Nanobody variants against an ASCH domain-containing protein from Thermoprotei

The binder covered a largely helical surface on its target, an ASCH domain-containing protein from Thermoprotei. Acidic and basic side chains lay there among asparagines, a few hydrophobic residues and a short serine-bearing loop. All structures and binding outcomes described here were computed, and none was measured.

Target sequence: MKKLVFKLEYAGKILTGEKKTTIRLNTDLKEGETVEVYVGHVRIGRAIIKRINRKKLNELTDEEIKADGFSSREALLRELAKIYGMKRINSNPDVYIIEFSLI

Starting nanobody (VHH) sequence: EVQLVESGGGVVQPGGSLRLSCAASGFIFSFYVMYWYRQAAGIERELIARITGGGSIKYVDSVKGRFTISRDNSENTMYLQMNSLRAEDTGLYYCAKLLDGGWSPDDYIWGQGTLVTVSS

In silico complex, binder last:
């Protein structure tokens, strides 16, 4: 069973349902798939992958970034650059908006 | 330092046209959603249009079919083509982006505005 792993700081937002998406540059997840959900090293349950939308990074709306749990567009861009590298982010790559629901 | 500078305002008769420009600097323009707002005397600023970094557009109903938003990412400039202007379109026109660190409507960075006067 595949995993979704989140930083510990997102635990509250995930458990309350406030954070229902994650934005990734790569995914092998499929719509309808069940995954284990981790916050840090703690498994908090399972989720179903509801929807996966693909778009260019510069097509993200401010509403989508807020719904993903980032405090600003700059914060998202900094985090993505830290994970994937500044050159990759500056190329305006495709991103995947992965909607999930805890079950 | 983020700067937004509007230009292109002026006095026109009803039915006329104007093209506004917003020159942007101090940030990576192509990644940011840009907004046009307007403000008539004595009322709050109102959103009229927005455009994503990649060109996806939304308008409010009162300007659909009359106004066209566009952007040129190579020139760091956003535009608003205003056609079929009406007296109620009179006001200060502002370009805006969200301030890094907030999502409140009050968390925008604004230009100084360009005045559009539609007079009979």
């Amino acid at each position: 069973m595949k995993k979704l792993v989140f930083k510990l700081e997102y635990a509250g937002k995930i458990l309350t349902g406030e954070k229902k998406t994650t934005i990734r540059l790569n995914t092998d997840l499929k719509e309808g798939e069940t995954v284990e959900v981790y916050v840090g090293h703690v498994r908090i349950g399972r989720a179903i992958i509801k929807r996966i939308n693909r778009k260019k990074l510069n097509e993200l709306t401010d509403e989508e970034i807020k719904a993903d749990g980032f405090s600003s567009r700059e914060a998202l861009l900094r985090e993505l650059a830290k994970i994937y590298g500044m050159k990759r982010i500056n190329s305006n790559p495709d991103v995947y908006i992965i909607e999930f629901s805890l079950i | 330092e983020v700067q937004l500078v509007e230009s292109g305002g002026g006095v026109v008769q009803p039915g006329g046209s104007l093209r506004l420009s917003c020159a942007a600097s101090g940030f990576i323009f192509s990644f940011y959603v840009m907004y046009w707002y307007r403000q008539a005397a004595g009322i709050e600023r109102e959103l009229i249009a927005r455009i994503t970094g990649g060109g996806s557009i939304k308008y409010v109903d009162s300007v659909k079919g009359r106004f066209t938003i566009s952007r040129d990412n190579s020139e760091n400039t956003m535009y608003l083509q205003m056609n079929s202007l009406r007296a109620e379109d009179t006001g200060l026109y502002y370009c805006a982006k969200l301030l890094d660190g907030g999502w409140s409507p009050d968390d925008y960075i604004w230009g100084q505005g360009t005045l559009v006067t539609v007079s009979s």

Residues were numbered sequentially along each chain, without an antibody scheme. Initially, the binder's CDR1 met target N58, D62 and R73, CDR2 lay along target N58 and E59, and W103 of CDR3 packed against target D62, I65, K66 and the F70 to S72 loop. Each candidate was made from the running best, at first the starting design.

Candidate 1. Y32L was predicted to bind far more weakly than the running best. In CDR1, Y32 had packed against target R73, whereas the leucine variant could not be placed reliably on the target. A flat aromatic ring probably suited the arginine better than a shorter, branched side chain.

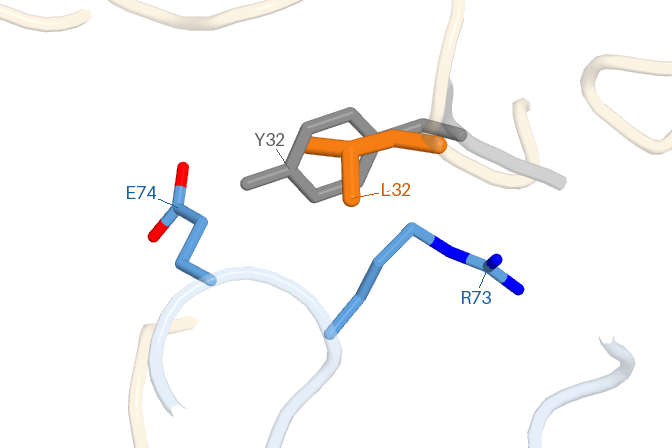
Y32L beside target R73 and E74, with the old side chain gray, the new one orange and target residues blue. These views use one predicted model apiece and draw its polar contacts as dashes; only those that persist from model to model count as bonds in the text.

Candidate 2. Against the running best, F31I was predicted to leave a much poorer binder. F31 of CDR1 had nestled among target L57, N58, L77, N90 and N92, with its backbone hydrogen-bonded to target R73. No dependable binding arrangement emerged with isoleucine, suggesting that hydrophobicity could not substitute for the ring's size and shape.

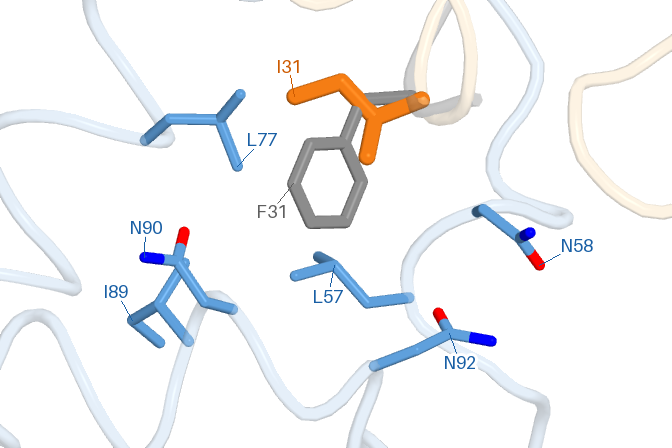
F31I among target L57, N58, L77, I89, N90 and N92.

Candidate 3. Following V33E and G102F, the binder was expected to hold the target more tightly, and it became the running best. In CDR1, V33 had rested against target D62. The glutamate instead packed against target T61 and hydrogen-bonded to the D62 backbone, which may have outweighed the proximity of two negative charges. In CDR3, position 102 only grazed target S71, before and after. Neither edit was tested alone.

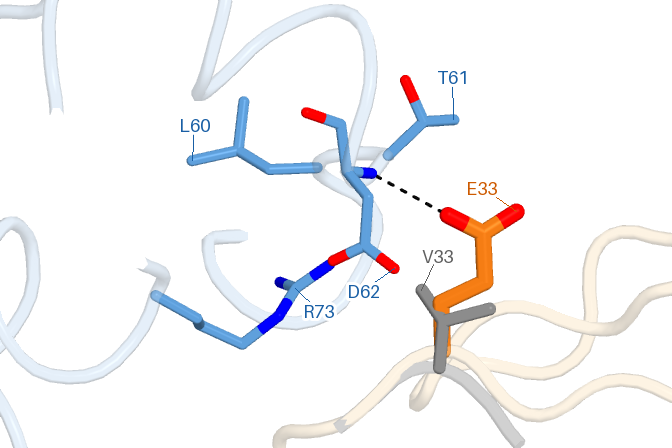
V33E with target L60, T61, D62 and R73.

Candidate 4. With G53A and W103F, modelled binding came out far weaker than for the running best, and the binder's placement became uncertain. G53 of CDR2 had shared a backbone hydrogen bond with target N58, a close approach that a methyl group might obstruct. W103 had no persistent target contact in the running best, although its replacement could also have mattered.

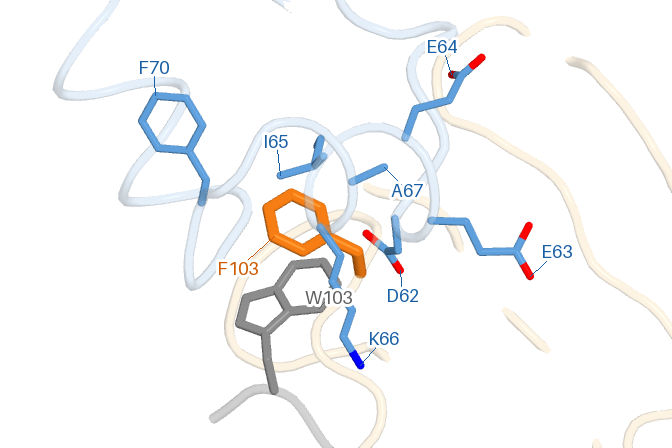
W103F, overlaid on the earlier pose, with target D62 to A67 and F70.

Candidate 5. For Y32K with P105D, predicted affinity sank far below that of the running best. Y32 had lain against target R73 and hydrogen-bonded to target E74. Lysine formed a salt bridge with E74 but put positive charge beside R73, plausibly a poor exchange for ring packing. In CDR3, P105 had brushed target K66, while aspartate found no lasting partner.

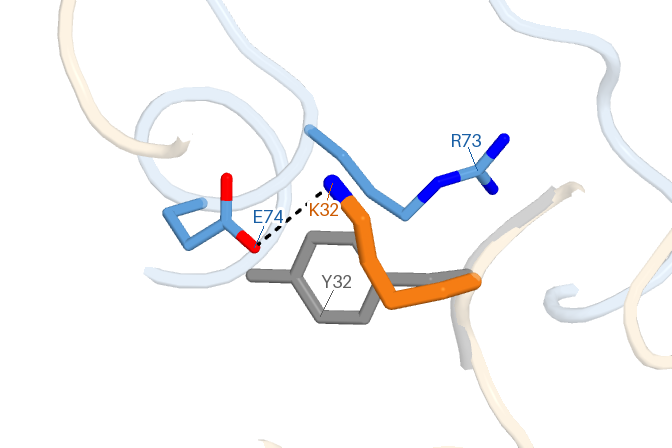
Y32K beside target R73 and E74.

Candidate 6. The Y35H variant, compared with the running best, was computed to bind much more weakly. Y35 of CDR1 had hydrogen-bonded to target D62, and the variant gave no reliable complex. Histidine may have been too short to replace the tyrosine hydroxyl at that carboxylate.

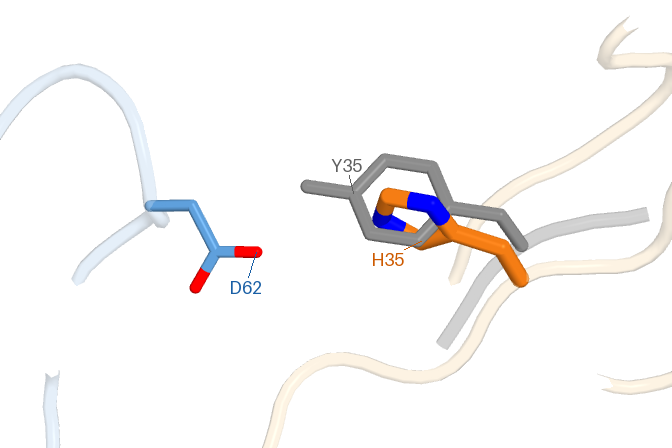
Y35H beside target D62.

Candidate 7. S56H, W103Q and P105Y together were predicted to bind more weakly than the running best. In CDR2, histidine replaced the hydrogen bond from S56 to target E59 with simple packing, one possible cost. In CDR3, neither Q103 nor Y105 engaged the target consistently, and the proline's faint contact with target K66 disappeared.

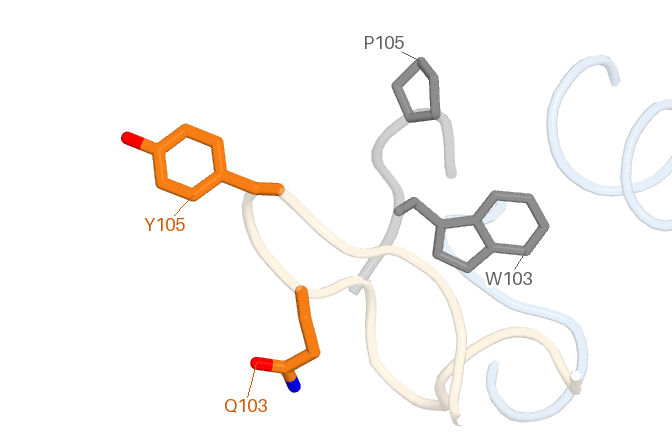
W103Q and P105Y, with the old binder overlaid on the new pose and no target residue near enough to draw.

Candidate 8. Against the running best, E33V with T52F was predicted to yield a far poorer binder, whose position was unresolved. The edits removed the glutamate that had met target T61 and D62, and the CDR2 threonine that had packed against and hydrogen-bonded to target E59. Because the starting design had accommodated V33, the bulky F52 seemed the likelier obstacle, though it was not isolated.

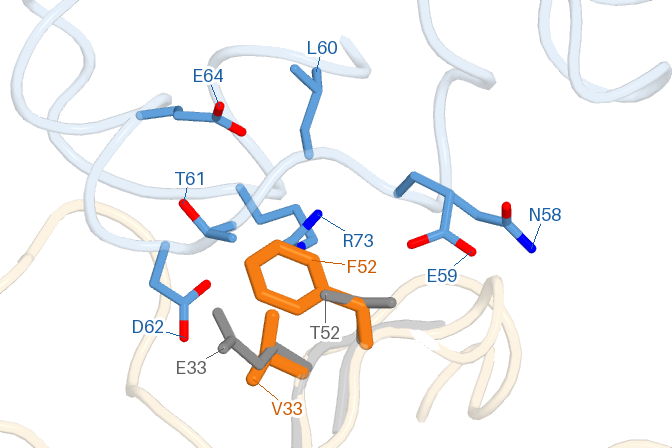
E33V and T52F, overlaid on the earlier pose, with target N58 to D62, E64 and R73.

Candidate 9. Following Y32K, T52H and W103N, the binder was expected to hold the target far less tightly, and no trustworthy arrangement was found. Y32 had engaged target R73 and E74, T52 had engaged target E59, and W103 had lacked a stable partner. Disturbing CDR1 and CDR2 together may have removed too much support.

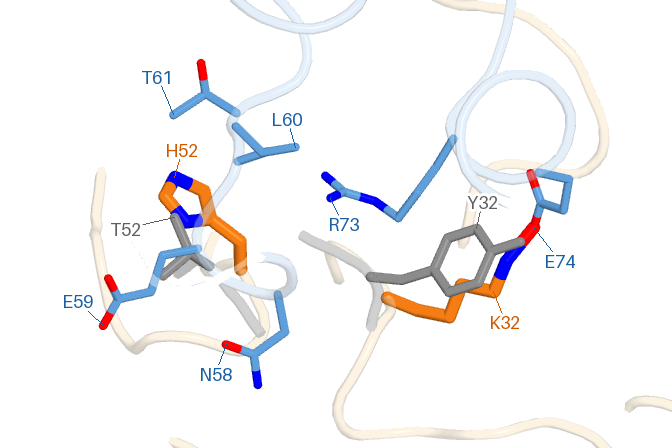
T52H and Y32K with target N58 to T61, R73 and E74.

Candidate 10. With T52R, computed binding came out far weaker than for the running best. Arginine could in principle have paired with target E59, the threonine's hydrogen-bond partner, yet the variant had no well-defined placement. Small size apparently mattered more here than complementary charge, consistent with the phenylalanine and histidine candidates.

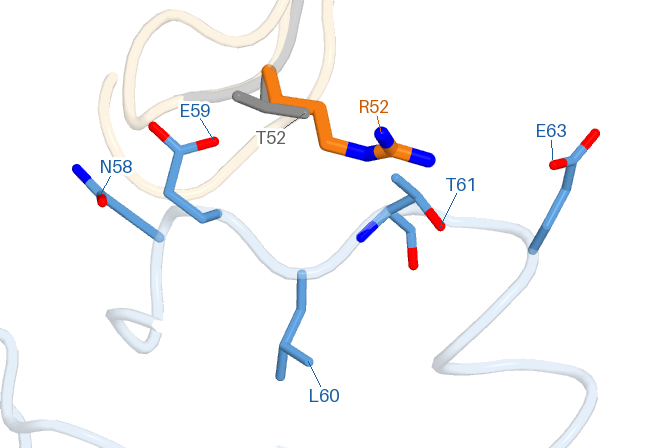
T52R, overlaid on the earlier pose, with target N58 to T61 and E63.

Candidate 11. The S30T variant's predicted affinity rose above that of the running best, and the edit was carried forward. This CDR1 position kept its backbone hydrogen bond to target N58 and added one through its side chain, perhaps because branching oriented the hydroxyl. Elsewhere, Y32 gained packing with target L77, W103 gained packing with target E63, and the G101 backbone bonded to target K66. F31 left target L77, and D100 withdrew from the like-charged target E74.

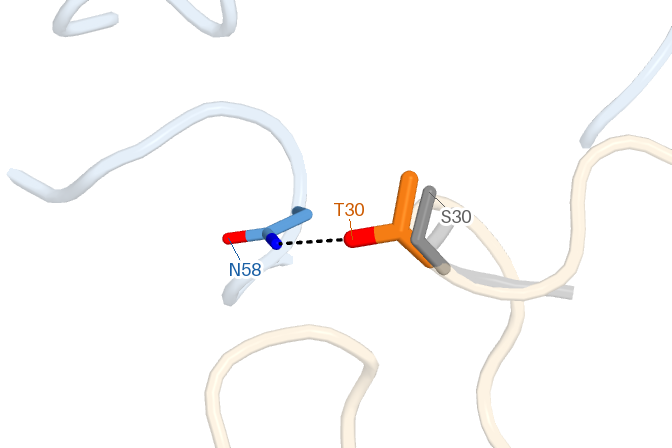
S30T beside target N58.

Candidate 12. The variant carrying E33A, G54D and Y108L was modelled as binding much more weakly than the running best, without a credible bound position. E33 had contacted target T61 and D62 and by now formed a salt bridge with target R73, which alanine could not supply. G54 of CDR2 had bonded backbone to backbone with target N58, where aspartate may have strained the turn. Y108 of CDR3 had made no sustained contact.

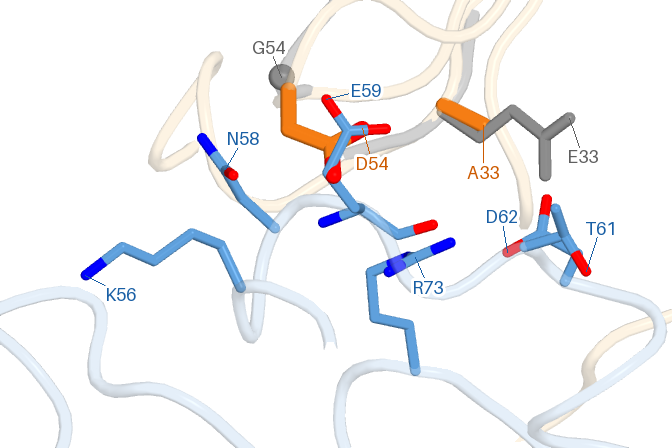
E33A and G54D, overlaid on the earlier pose, with target K56, N58, E59, T61, D62 and R73.

Candidate 13. L98R, L99K and F102G, all in CDR3, were together predicted to bind more strongly than the running best, which this candidate replaced. R98 packed against target D62 as leucine had, and position 99 still only skimmed target S72 and E74. The restored G102 formed a backbone hydrogen bond with target S71. D100 bonded to target S72 while again nearing target E74, and G53 added a bond to target N58. The contacts of G101 with target K66 and W103 with target E63 were lost. Glycine's flexibility and positive charge near acidic residues may both have helped, but were not separated.

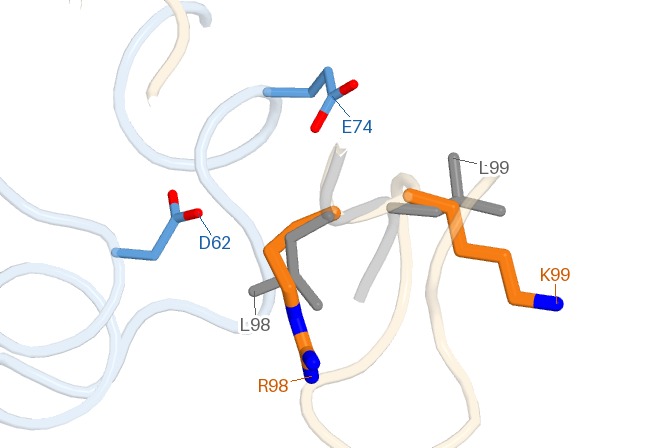
L98R and L99K with target D62 and E74.

Candidate 14. Against the running best, G54H with D100H was predicted to produce a much poorer binder. H54 kept the backbone bond and added contacts with target K56, N58 and E59, but T52 and G55 lost their hydrogen bonds to E59, and Y32 left target L77. H100 hydrogen-bonded to target E74 but gave up the aspartate's salt bridge with target R78. The new contacts seemingly did not repay those displaced.

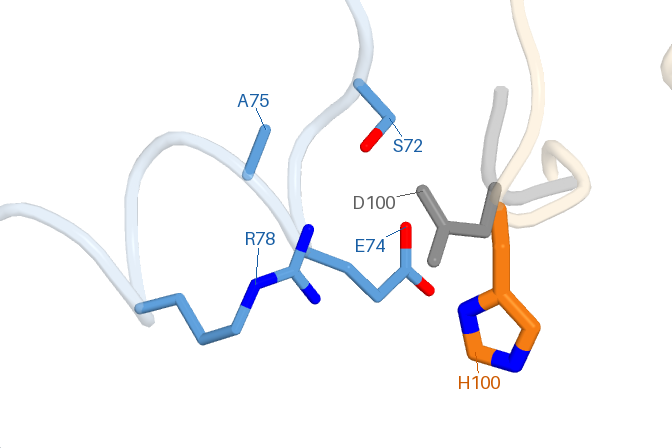
D100H with target S72, E74, A75 and R78.

Candidate 15. Following E33N and G55R, the binder was expected to attach far less tightly. N33 hydrogen-bonded to target D62 and R73 but lacked the glutamate's salt bridge. R55 found no stable partner, and positions 52, 55 and 56 of CDR2 all lost their hydrogen bonds to target E59. These losses probably outweighed a new salt bridge from R98 to target D62 and the return of F31 to target L77.

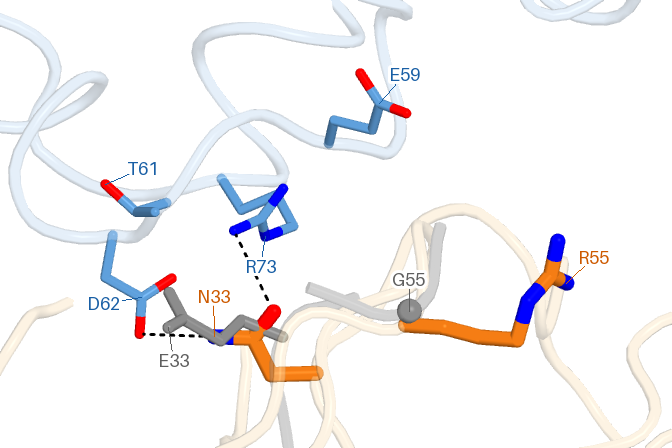
E33N and G55R with target E59, T61, D62 and R73.

Candidate 16. With F31L, G55H and D100Y, predicted binding came out weaker than for the running best. L31 kept the backbone bond to target R73 and reached target L77, but lost the ring's packing against target L57, N58, N90 and N92. Neither H55 nor Y100 maintained a target contact. T52 gained packing with target T61, while it and S56 stopped bonding to target E59. Any of these losses could have contributed.

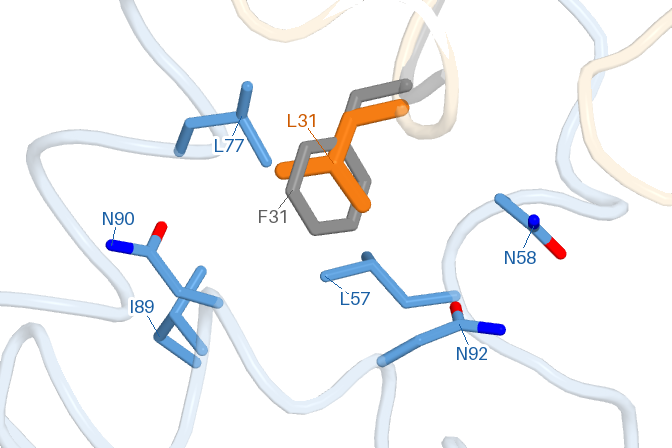
F31L among target L57, N58, L77, I89, N90 and N92.

Candidate 13 ranked best overall. It differed from the start by S30T, V33E, L98R and L99K, and was predicted to bind far better, through a confidently modelled interface.

Final sequence: EVQLVESGGGVVQPGGSLRLSCAASGFIFTFYEMYWYRQAAGIERELIARITGGGSIKYVDSVKGRFTISRDNSENTMYLQMNSLRAEDTGLYYCAKRKDGGWSPDDYIWGQGTLVTVSS

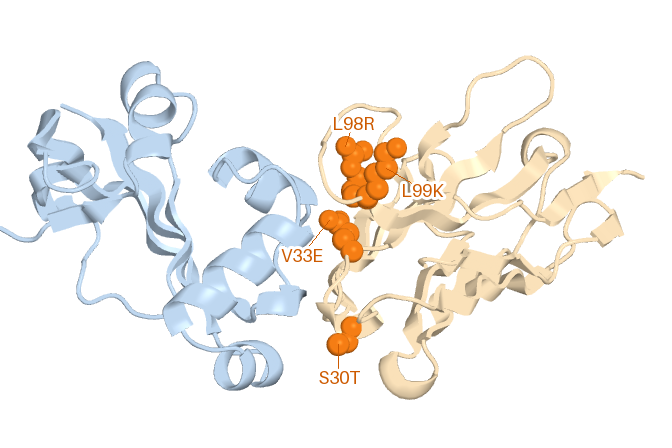
The final complex, with the target pale blue, the binder pale orange and side chains differing from the start as orange spheres.

In CDR1, the predictions favored threonine at position 30 beside target N58, phenylalanine at 31 against the patch around target L57, and tyrosines at 32 and 35 facing target R73 and D62, respectively. Glutamate at 33, bridging to target R73, accompanied the best designs. In CDR2, they favored small residues from T52 to S56, with hydroxyls and glycine backbones bonding to target N58 and E59. The preferred CDR3, supported only by combined edits, placed R98 against target D62, D100 by target S72 and R78, G102 at target S71, and W103 across target I65, K66 and the adjoining loop. The predictions argued against replacing the CDR1 aromatics or adding bulk to CDR2, even where a new side chain offered complementary charge or additional contacts.